# Nanobody variants against archaeal ribosomal protein uS17

The target is uS17, a protein of the archaeal small ribosomal subunit. Its binding site is a surface of strands and neighbouring loops that mixes hydrophobic and polar side chains.

Target sequence: MTRDIGIDVPEPSKECNDVHCPFHGKLSVRGQILVGTVISAKMDKSVVIERRYEKMVSKYQRYEKRRSIMHVHNPPCINAKVGDVVTVAECRPLSKTKSFVVIQSEGVQK

Starting nanobody: QWQLVESGGGLVQAGGSLRLSCTASGFDLRNFANGWYRQTAGNEREWVAAILTVRIKRYADSVKGRFTISRDNAKNTVYLQMNSLKPEDTAVYYCAASLGYTGNRLTNIYYWGQGTPVTVSS

Predicted complex (target, then binder):
Amino acid sequence: MTRDIGIDVPEPSKECNDVHCPFHGKLSVRGQILVGTVISAKMDKSVVIERRYEKMVSKYQRYEKRRSIMHVHNPPCINAKVGDVVTVAECRPLSKTKSFVVIQSEGVQK
Amino acid sequence: QWQLVESGGGLVQAGGSLRLSCTASGFDLRNFANGWYRQTAGNEREWVAAILTVRIKRYADSVKGRFTISRDNAKNTVYLQMNSLKPEDTAVYYCAASLGYTGNRLTNIYYWGQGTPVTVSS
């Protein structure tokens, strides 16, 4: 049975048995929702996402390019792949490095 | 260099419609949450609408049912269709791109356009 996660996103087409899945397990999500690109999917049920942006550095009155890396839980029912643009939602810490979970994956931009 | 360029603003009678466009160059809008803000003289910028994906859209209460945000990923452009315009919609409209949002607002906005003025006369 797919749970209502409180965020208006499409339900995954597959079901899964992952206790850390917000749709099919017991994980609650709230707080921040972020967008990023999957750069690694080497670990089971985990992805690494990258977010690149420019930030004003007030000391120098100019923009510097910045890169942020995050480890995110990847439910099997979504199973985001390298190159996917994903939407991730904040949750309780699942490990020392994971406190976000994928809630939607969009395909690779050509 | 990165750039957000708005267009489509102008003068319109109350009850009329305008479509604002915001085209990005130097970066891909698909990788960001996108949004529109507006500002009247002497006031802070007011959030109007946000889009994370073609399905995840949010609107300020003052514009729900009248404004529609959309994105064309092939054109790297986000749009704001403004219908049933009122004089209180008069403002400079700014396009914004951010890495996420919480509640109903973009967070950590990193890119702003230069703005496109909209005047709604009674």

All structures and outcomes here are computed predictions, untested by experiment. Numbering is sequential along each chain rather than by an antibody scheme, and residues are the binder's unless marked as the target's.

1. The first design changes R to N at position 30 (CDR1) and T to F at position 53 (CDR2). R30 rests on target V85, while T53 grazes target T87, Q104 and E106. Predicted call against the start: worse. No reliable pose emerges, so either the shorter asparagine or the bulky ring could be responsible.

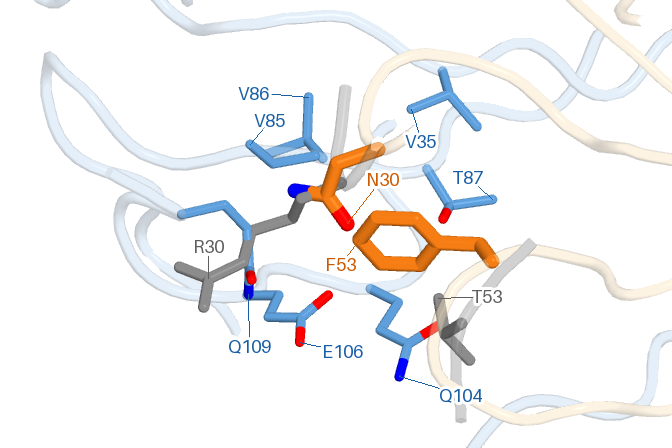
R to N at position 30 and T to F at position 53, with old side chains gray, new ones orange and target residues, including V85, T87 and Q104, blue. The close-ups each come from a single predicted structure, whose polar contacts are dashed; the text counts only contacts that most of the models share.

2. CDR1 takes D to E at position 28 and R to E at position 30. D28 has no stable contact, and R30 lies against target V85. With both mutations, this is likely a poorer binder than the running best. Its placement is uncertain, but reversing the charge near target E106 may be unfavorable.

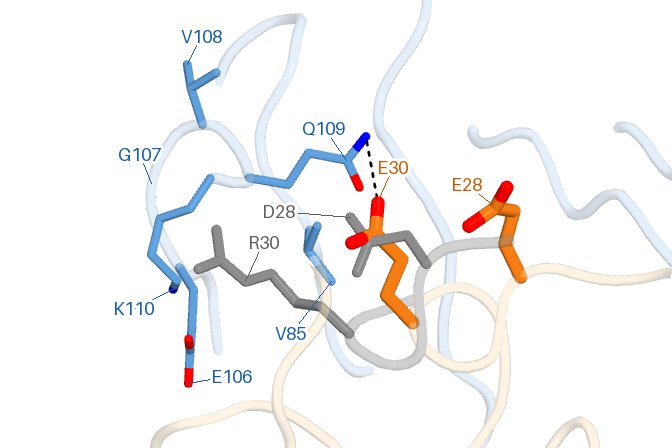
D to E at position 28 and R to E at position 30, with target V85, E106 and Q109.

3. The mutations are L to D at position 52 (CDR2) and L to Q at position 99 (CDR3). L52 covers target I33 and V35; L99 meets target R51 and Y53 and shares a backbone hydrogen bond with target V35. The modelled interaction loses strength against the running best. No pose is dependable, plausibly because polar groups replace two hydrophobic contacts.

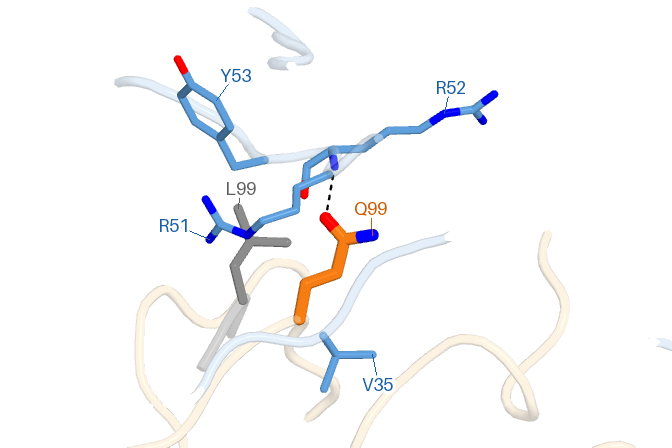
L to Q at position 99, with target V35, R51 and Y53.

4. This design pairs L to T at position 52 with Y to G at position 101 (CDR3). Both old side chains touch target I33, to which Y101 also makes a backbone-to-backbone hydrogen bond. Carrying these, the binder is predicted to be impaired relative to the running best. The pose is unresolved, though smaller residues would probably cover less of target I33.

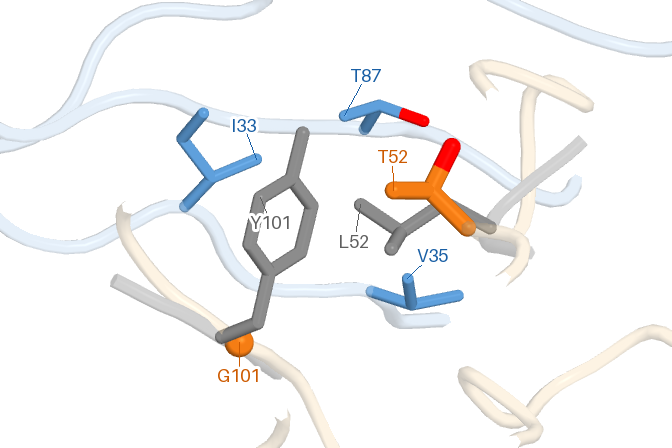
L to T at position 52 and Y to G at position 101, overlaid on the earlier pose, with target I33, V35 and T87.

5. CDR2 takes T to S at position 53 and R to D at position 55. T53 only brushes the target around Q104, and R55 leans on target P10. The pair leaves predicted affinity about as is. Both new residues hydrogen-bond to target Q104 and D55 keeps the proline contact, but the bonds may merely replace ones to water. The start remains the running best.

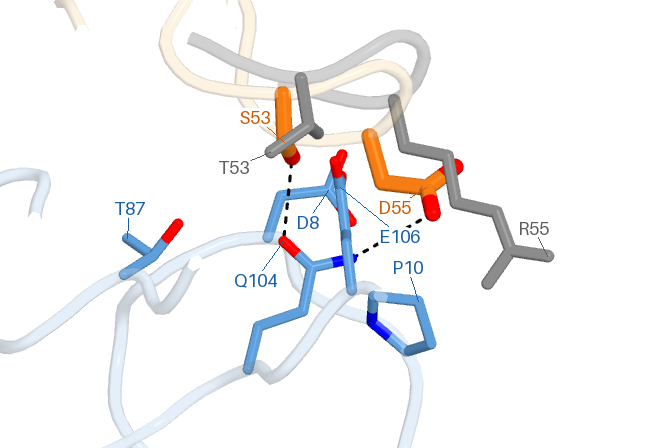
T to S at position 53 and R to D at position 55, with target P10 and Q104.

6. CDR3 takes Y to F at position 101 and Y to P at position 110, where the tyrosines contact target I33 and Y53 respectively. Predicted call: better, and both mutations carry forward. F101 keeps the backbone bond, while P110 only skims the target. R55 gains contact with target V9, and L99 loses its bond to target V35. These contacts do not readily explain the gain; proline may stiffen the loop.

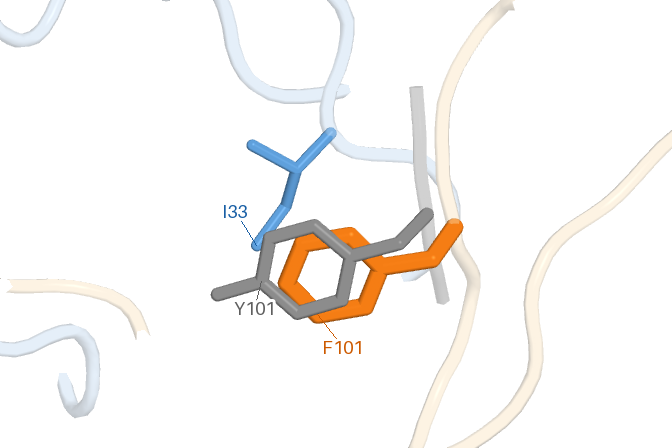
Y to F at position 101, with target I33.

7. The single mutation is T to N at position 102 (CDR3), where threonine lightly touches target G31 and Q32. With it, the binder is likely on par with the running best, which stays. N102 sits more closely against both residues, apparently without net benefit.

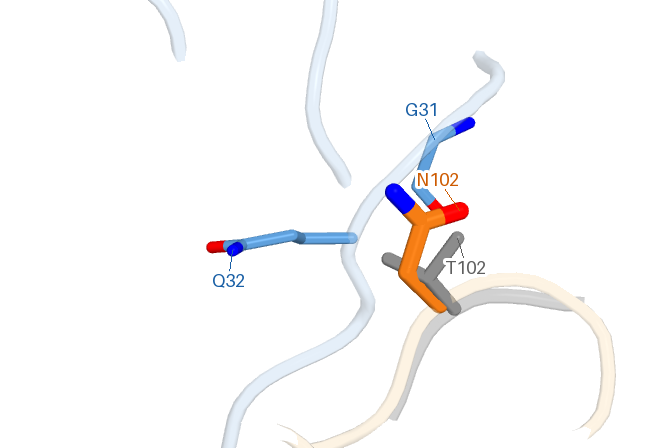
T to N at position 102, with target G31 and Q32.

8. Here L to H at position 52 joins F to L at position 101. L52 lies over target I33 and V35, and F101 bonds to the target I33 backbone. The computed interaction is weaker than that of the running best. There is no trustworthy pose, but polar histidine may suit this hydrophobic patch poorly.

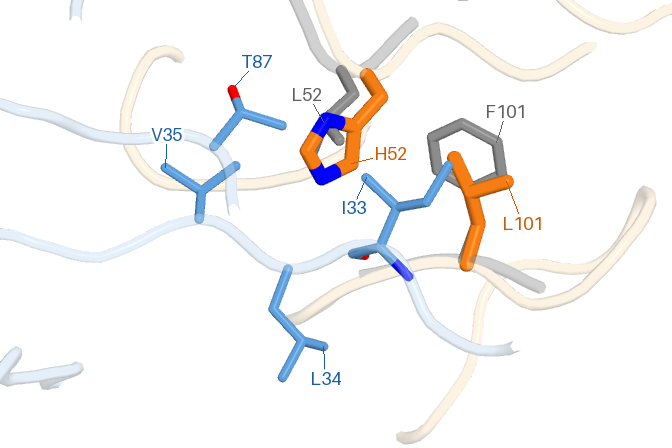
L to H at position 52 and F to L at position 101, with target I33 and V35.

9. This design combines I to V at position 56 (CDR2) with F to N at position 101. I56 nestles against target I7 and V9, and F101 pairs with the target I33 backbone. Carrying both, the binder is expected to bind less well than the running best. Its position is uncertain; lost hydrophobic surface at either site could be the cause.

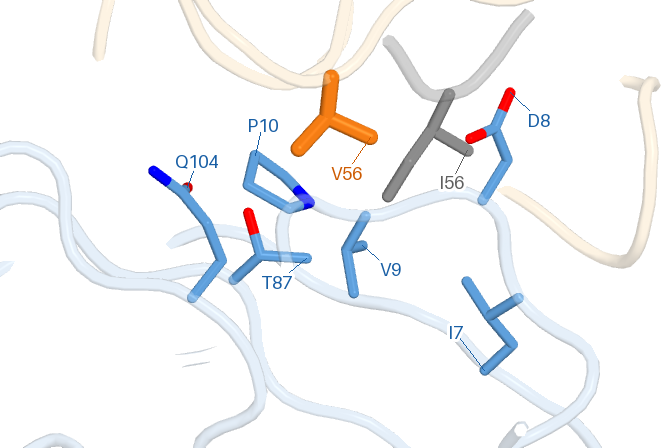
I to V at position 56, with target I7, V9 and P10.

10. The mutations are R to K at position 30 and L to R at position 99. R30 contacts target V85 and Q109, hydrogen-bonding to the latter's backbone, and L99 rests on target Y53. The pair greatly weakens predicted affinity. No pose is reliable, but R99 may be repelled by target R51, and lysine may not reproduce the contacts of R30.

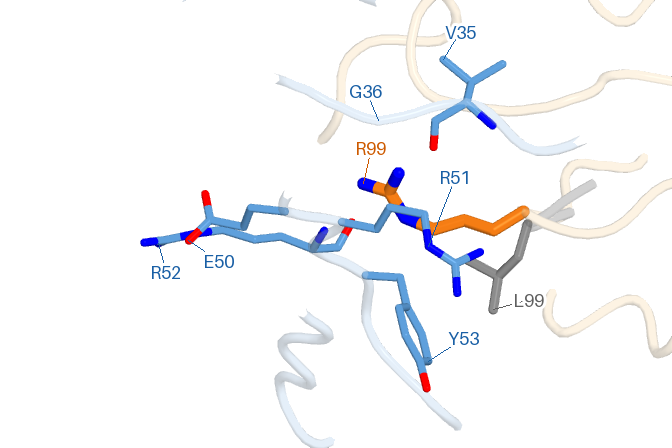
L to R at position 99, overlaid on the earlier pose, with target V35, R51 and Y53.

11. R to S at position 30 accompanies F to W at position 101. R30 reaches target V85 and Q109, while F101 bonds to the target I33 backbone. Predicted call: worse. W101 keeps that bond and presses on target I33, but S30 scarcely reaches target V85. L52 loses target I33 and V35, and R55 loses target D8, suggesting that one or both mutations shift the binder.

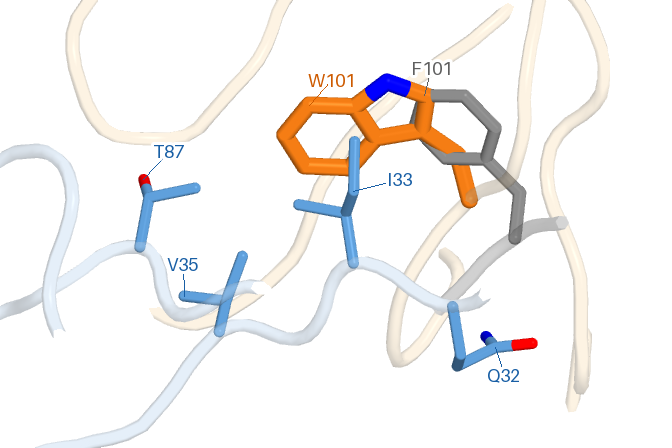
F to W at position 101, with target Q32, I33 and V35.

12. CDR3 takes F to L at position 101 and Y to S at position 111. F101 bonds to target I33; Y111 lies against target Y53 and E54 and hydrogen-bonds to the latter's backbone. This binder is likely level with the running best and is not kept. L101 retains the backbone bond, while S111 just grazes target Y63. Y111 thus seems dispensable, and histidine becomes the likelier cause in design 8.

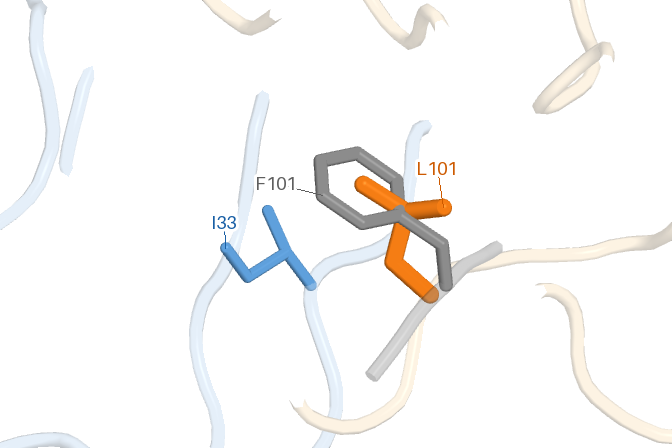
F to L at position 101, with target I33.

13. The lone mutation is N to L at position 31 (CDR1), where asparagine makes glancing contact with target V35, T37 and V85. The modelled interaction gains strength over the running best, and the mutation is kept. L31 settles onto target V85, probably because a nonpolar side chain matches this valine-lined surface.

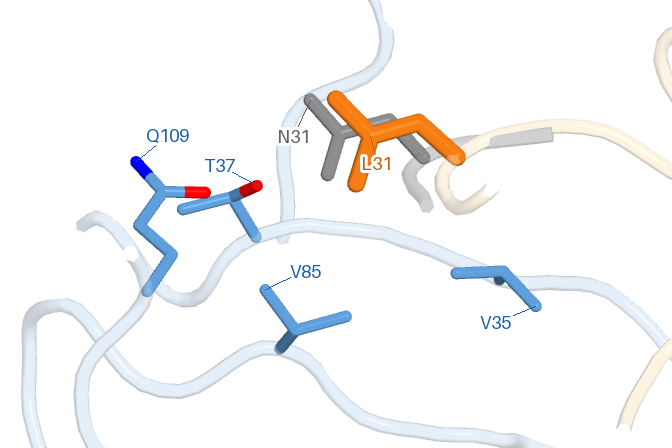
N to L at position 31, with target V35, T37 and V85.

14. This design makes L to F at positions 31 and 99. L31 touches target V85; L99 touches target Y53 and hydrogen-bonds through its backbone to target R51. With both rings, predicted binding is impaired relative to the running best. F31 meets target V85 and F99 meets target R51 and Y53, but F32 loses target Y53, and T102 loses target G31 and Q32. The added bulk may displace other contacts.

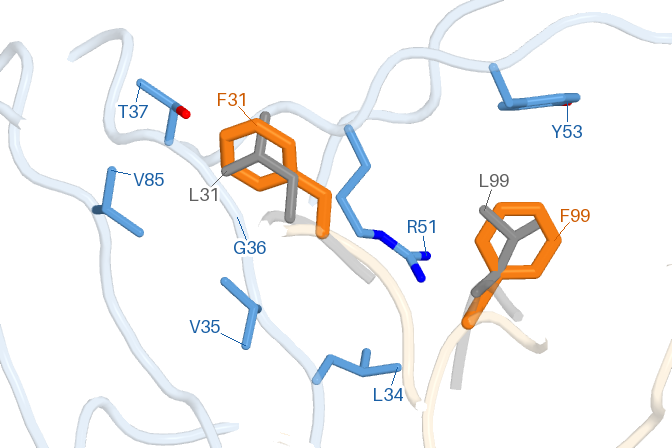
L to F at positions 31 and 99, with target R51, Y53 and V85.

15. L to D at position 52 comes with P to Y at position 110. L52 covers target I33 and V35, while P110 hardly meets target Y53. The pair sharply weakens expected affinity and leaves no dependable pose. A charge against the hydrophobic patch is a likely cost, and removing proline may add to it.

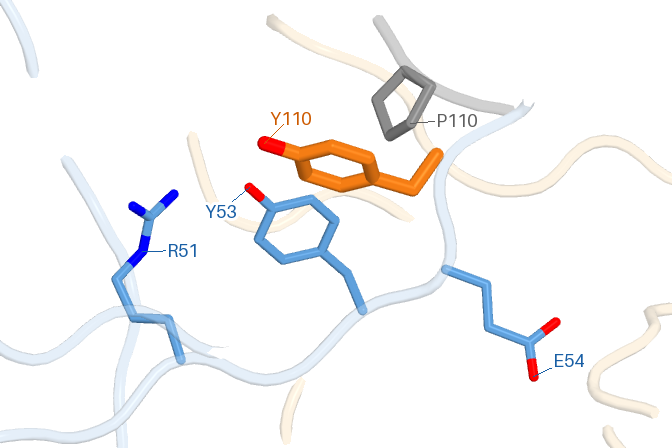
P to Y at position 110, with target R51, Y53 and E54.

16. CDR3 takes S to A at position 98 and T to R at position 102. S98 has no lasting target contact; T102 touches target Q32 and hydrogen-bonds to the target G31 backbone. Predicted call: better, and both are kept. R102 lies along target G31 and Q32 and forms a salt bridge with target E90. That pairing is a plausible reason, although A98, still without steady contact, could help shape the loop.

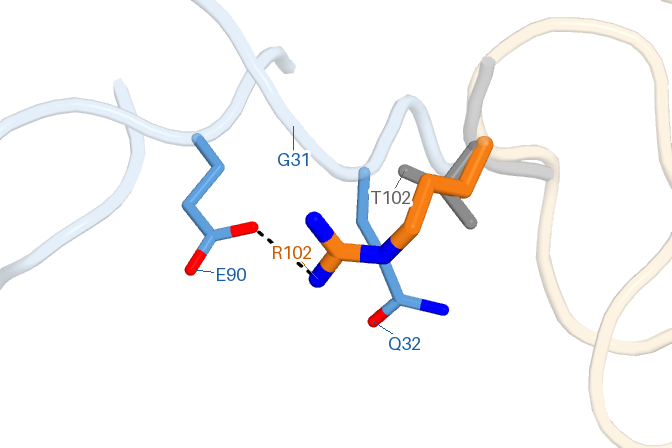
T to R at position 102, with target G31, Q32 and E90.

Design 16 is the overall best, predicted to be far better than the start, with a confidently modelled interface. It carries L31, A98, F101, R102 and P110.

Final sequence: QWQLVESGGGLVQAGGSLRLSCTASGFDLRLFANGWYRQTAGNEREWVAAILTVRIKRYADSVKGRFTISRDNAKNTVYLQMNSLKPEDTAVYYCAAALGFRGNRLTNIPYWGQGTPVTVSS

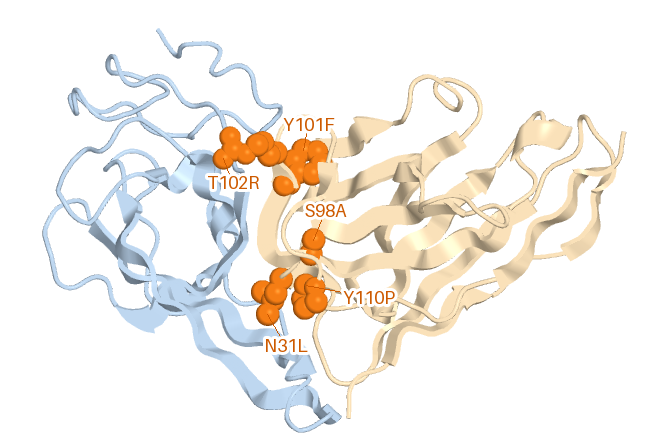
The whole final complex, with the target pale blue, the binder pale orange and side chains that differ from the start as orange spheres.

The predictions favor medium-sized hydrophobic side chains over the target's strands: L31 on target V85, L52 on target I33 and V35, and L99 on target Y53. Of these, only L31 is tested alone. Position 101 bonds to target I33 through its backbone, and phenylalanine or apparently leucine serves there. Around this core, the favored design places R30 at target V85 and Q109, I56 at target I7 and R102 opposite target E90, with proline at 110. Positions 53, 55 and 111 appear tolerant. Judging from paired mutations, the predictions argue against polar or charged residues at 52 and 99, replacing R30, glycine, asparagine or tryptophan at 101, and enlarging 31 and 99 together.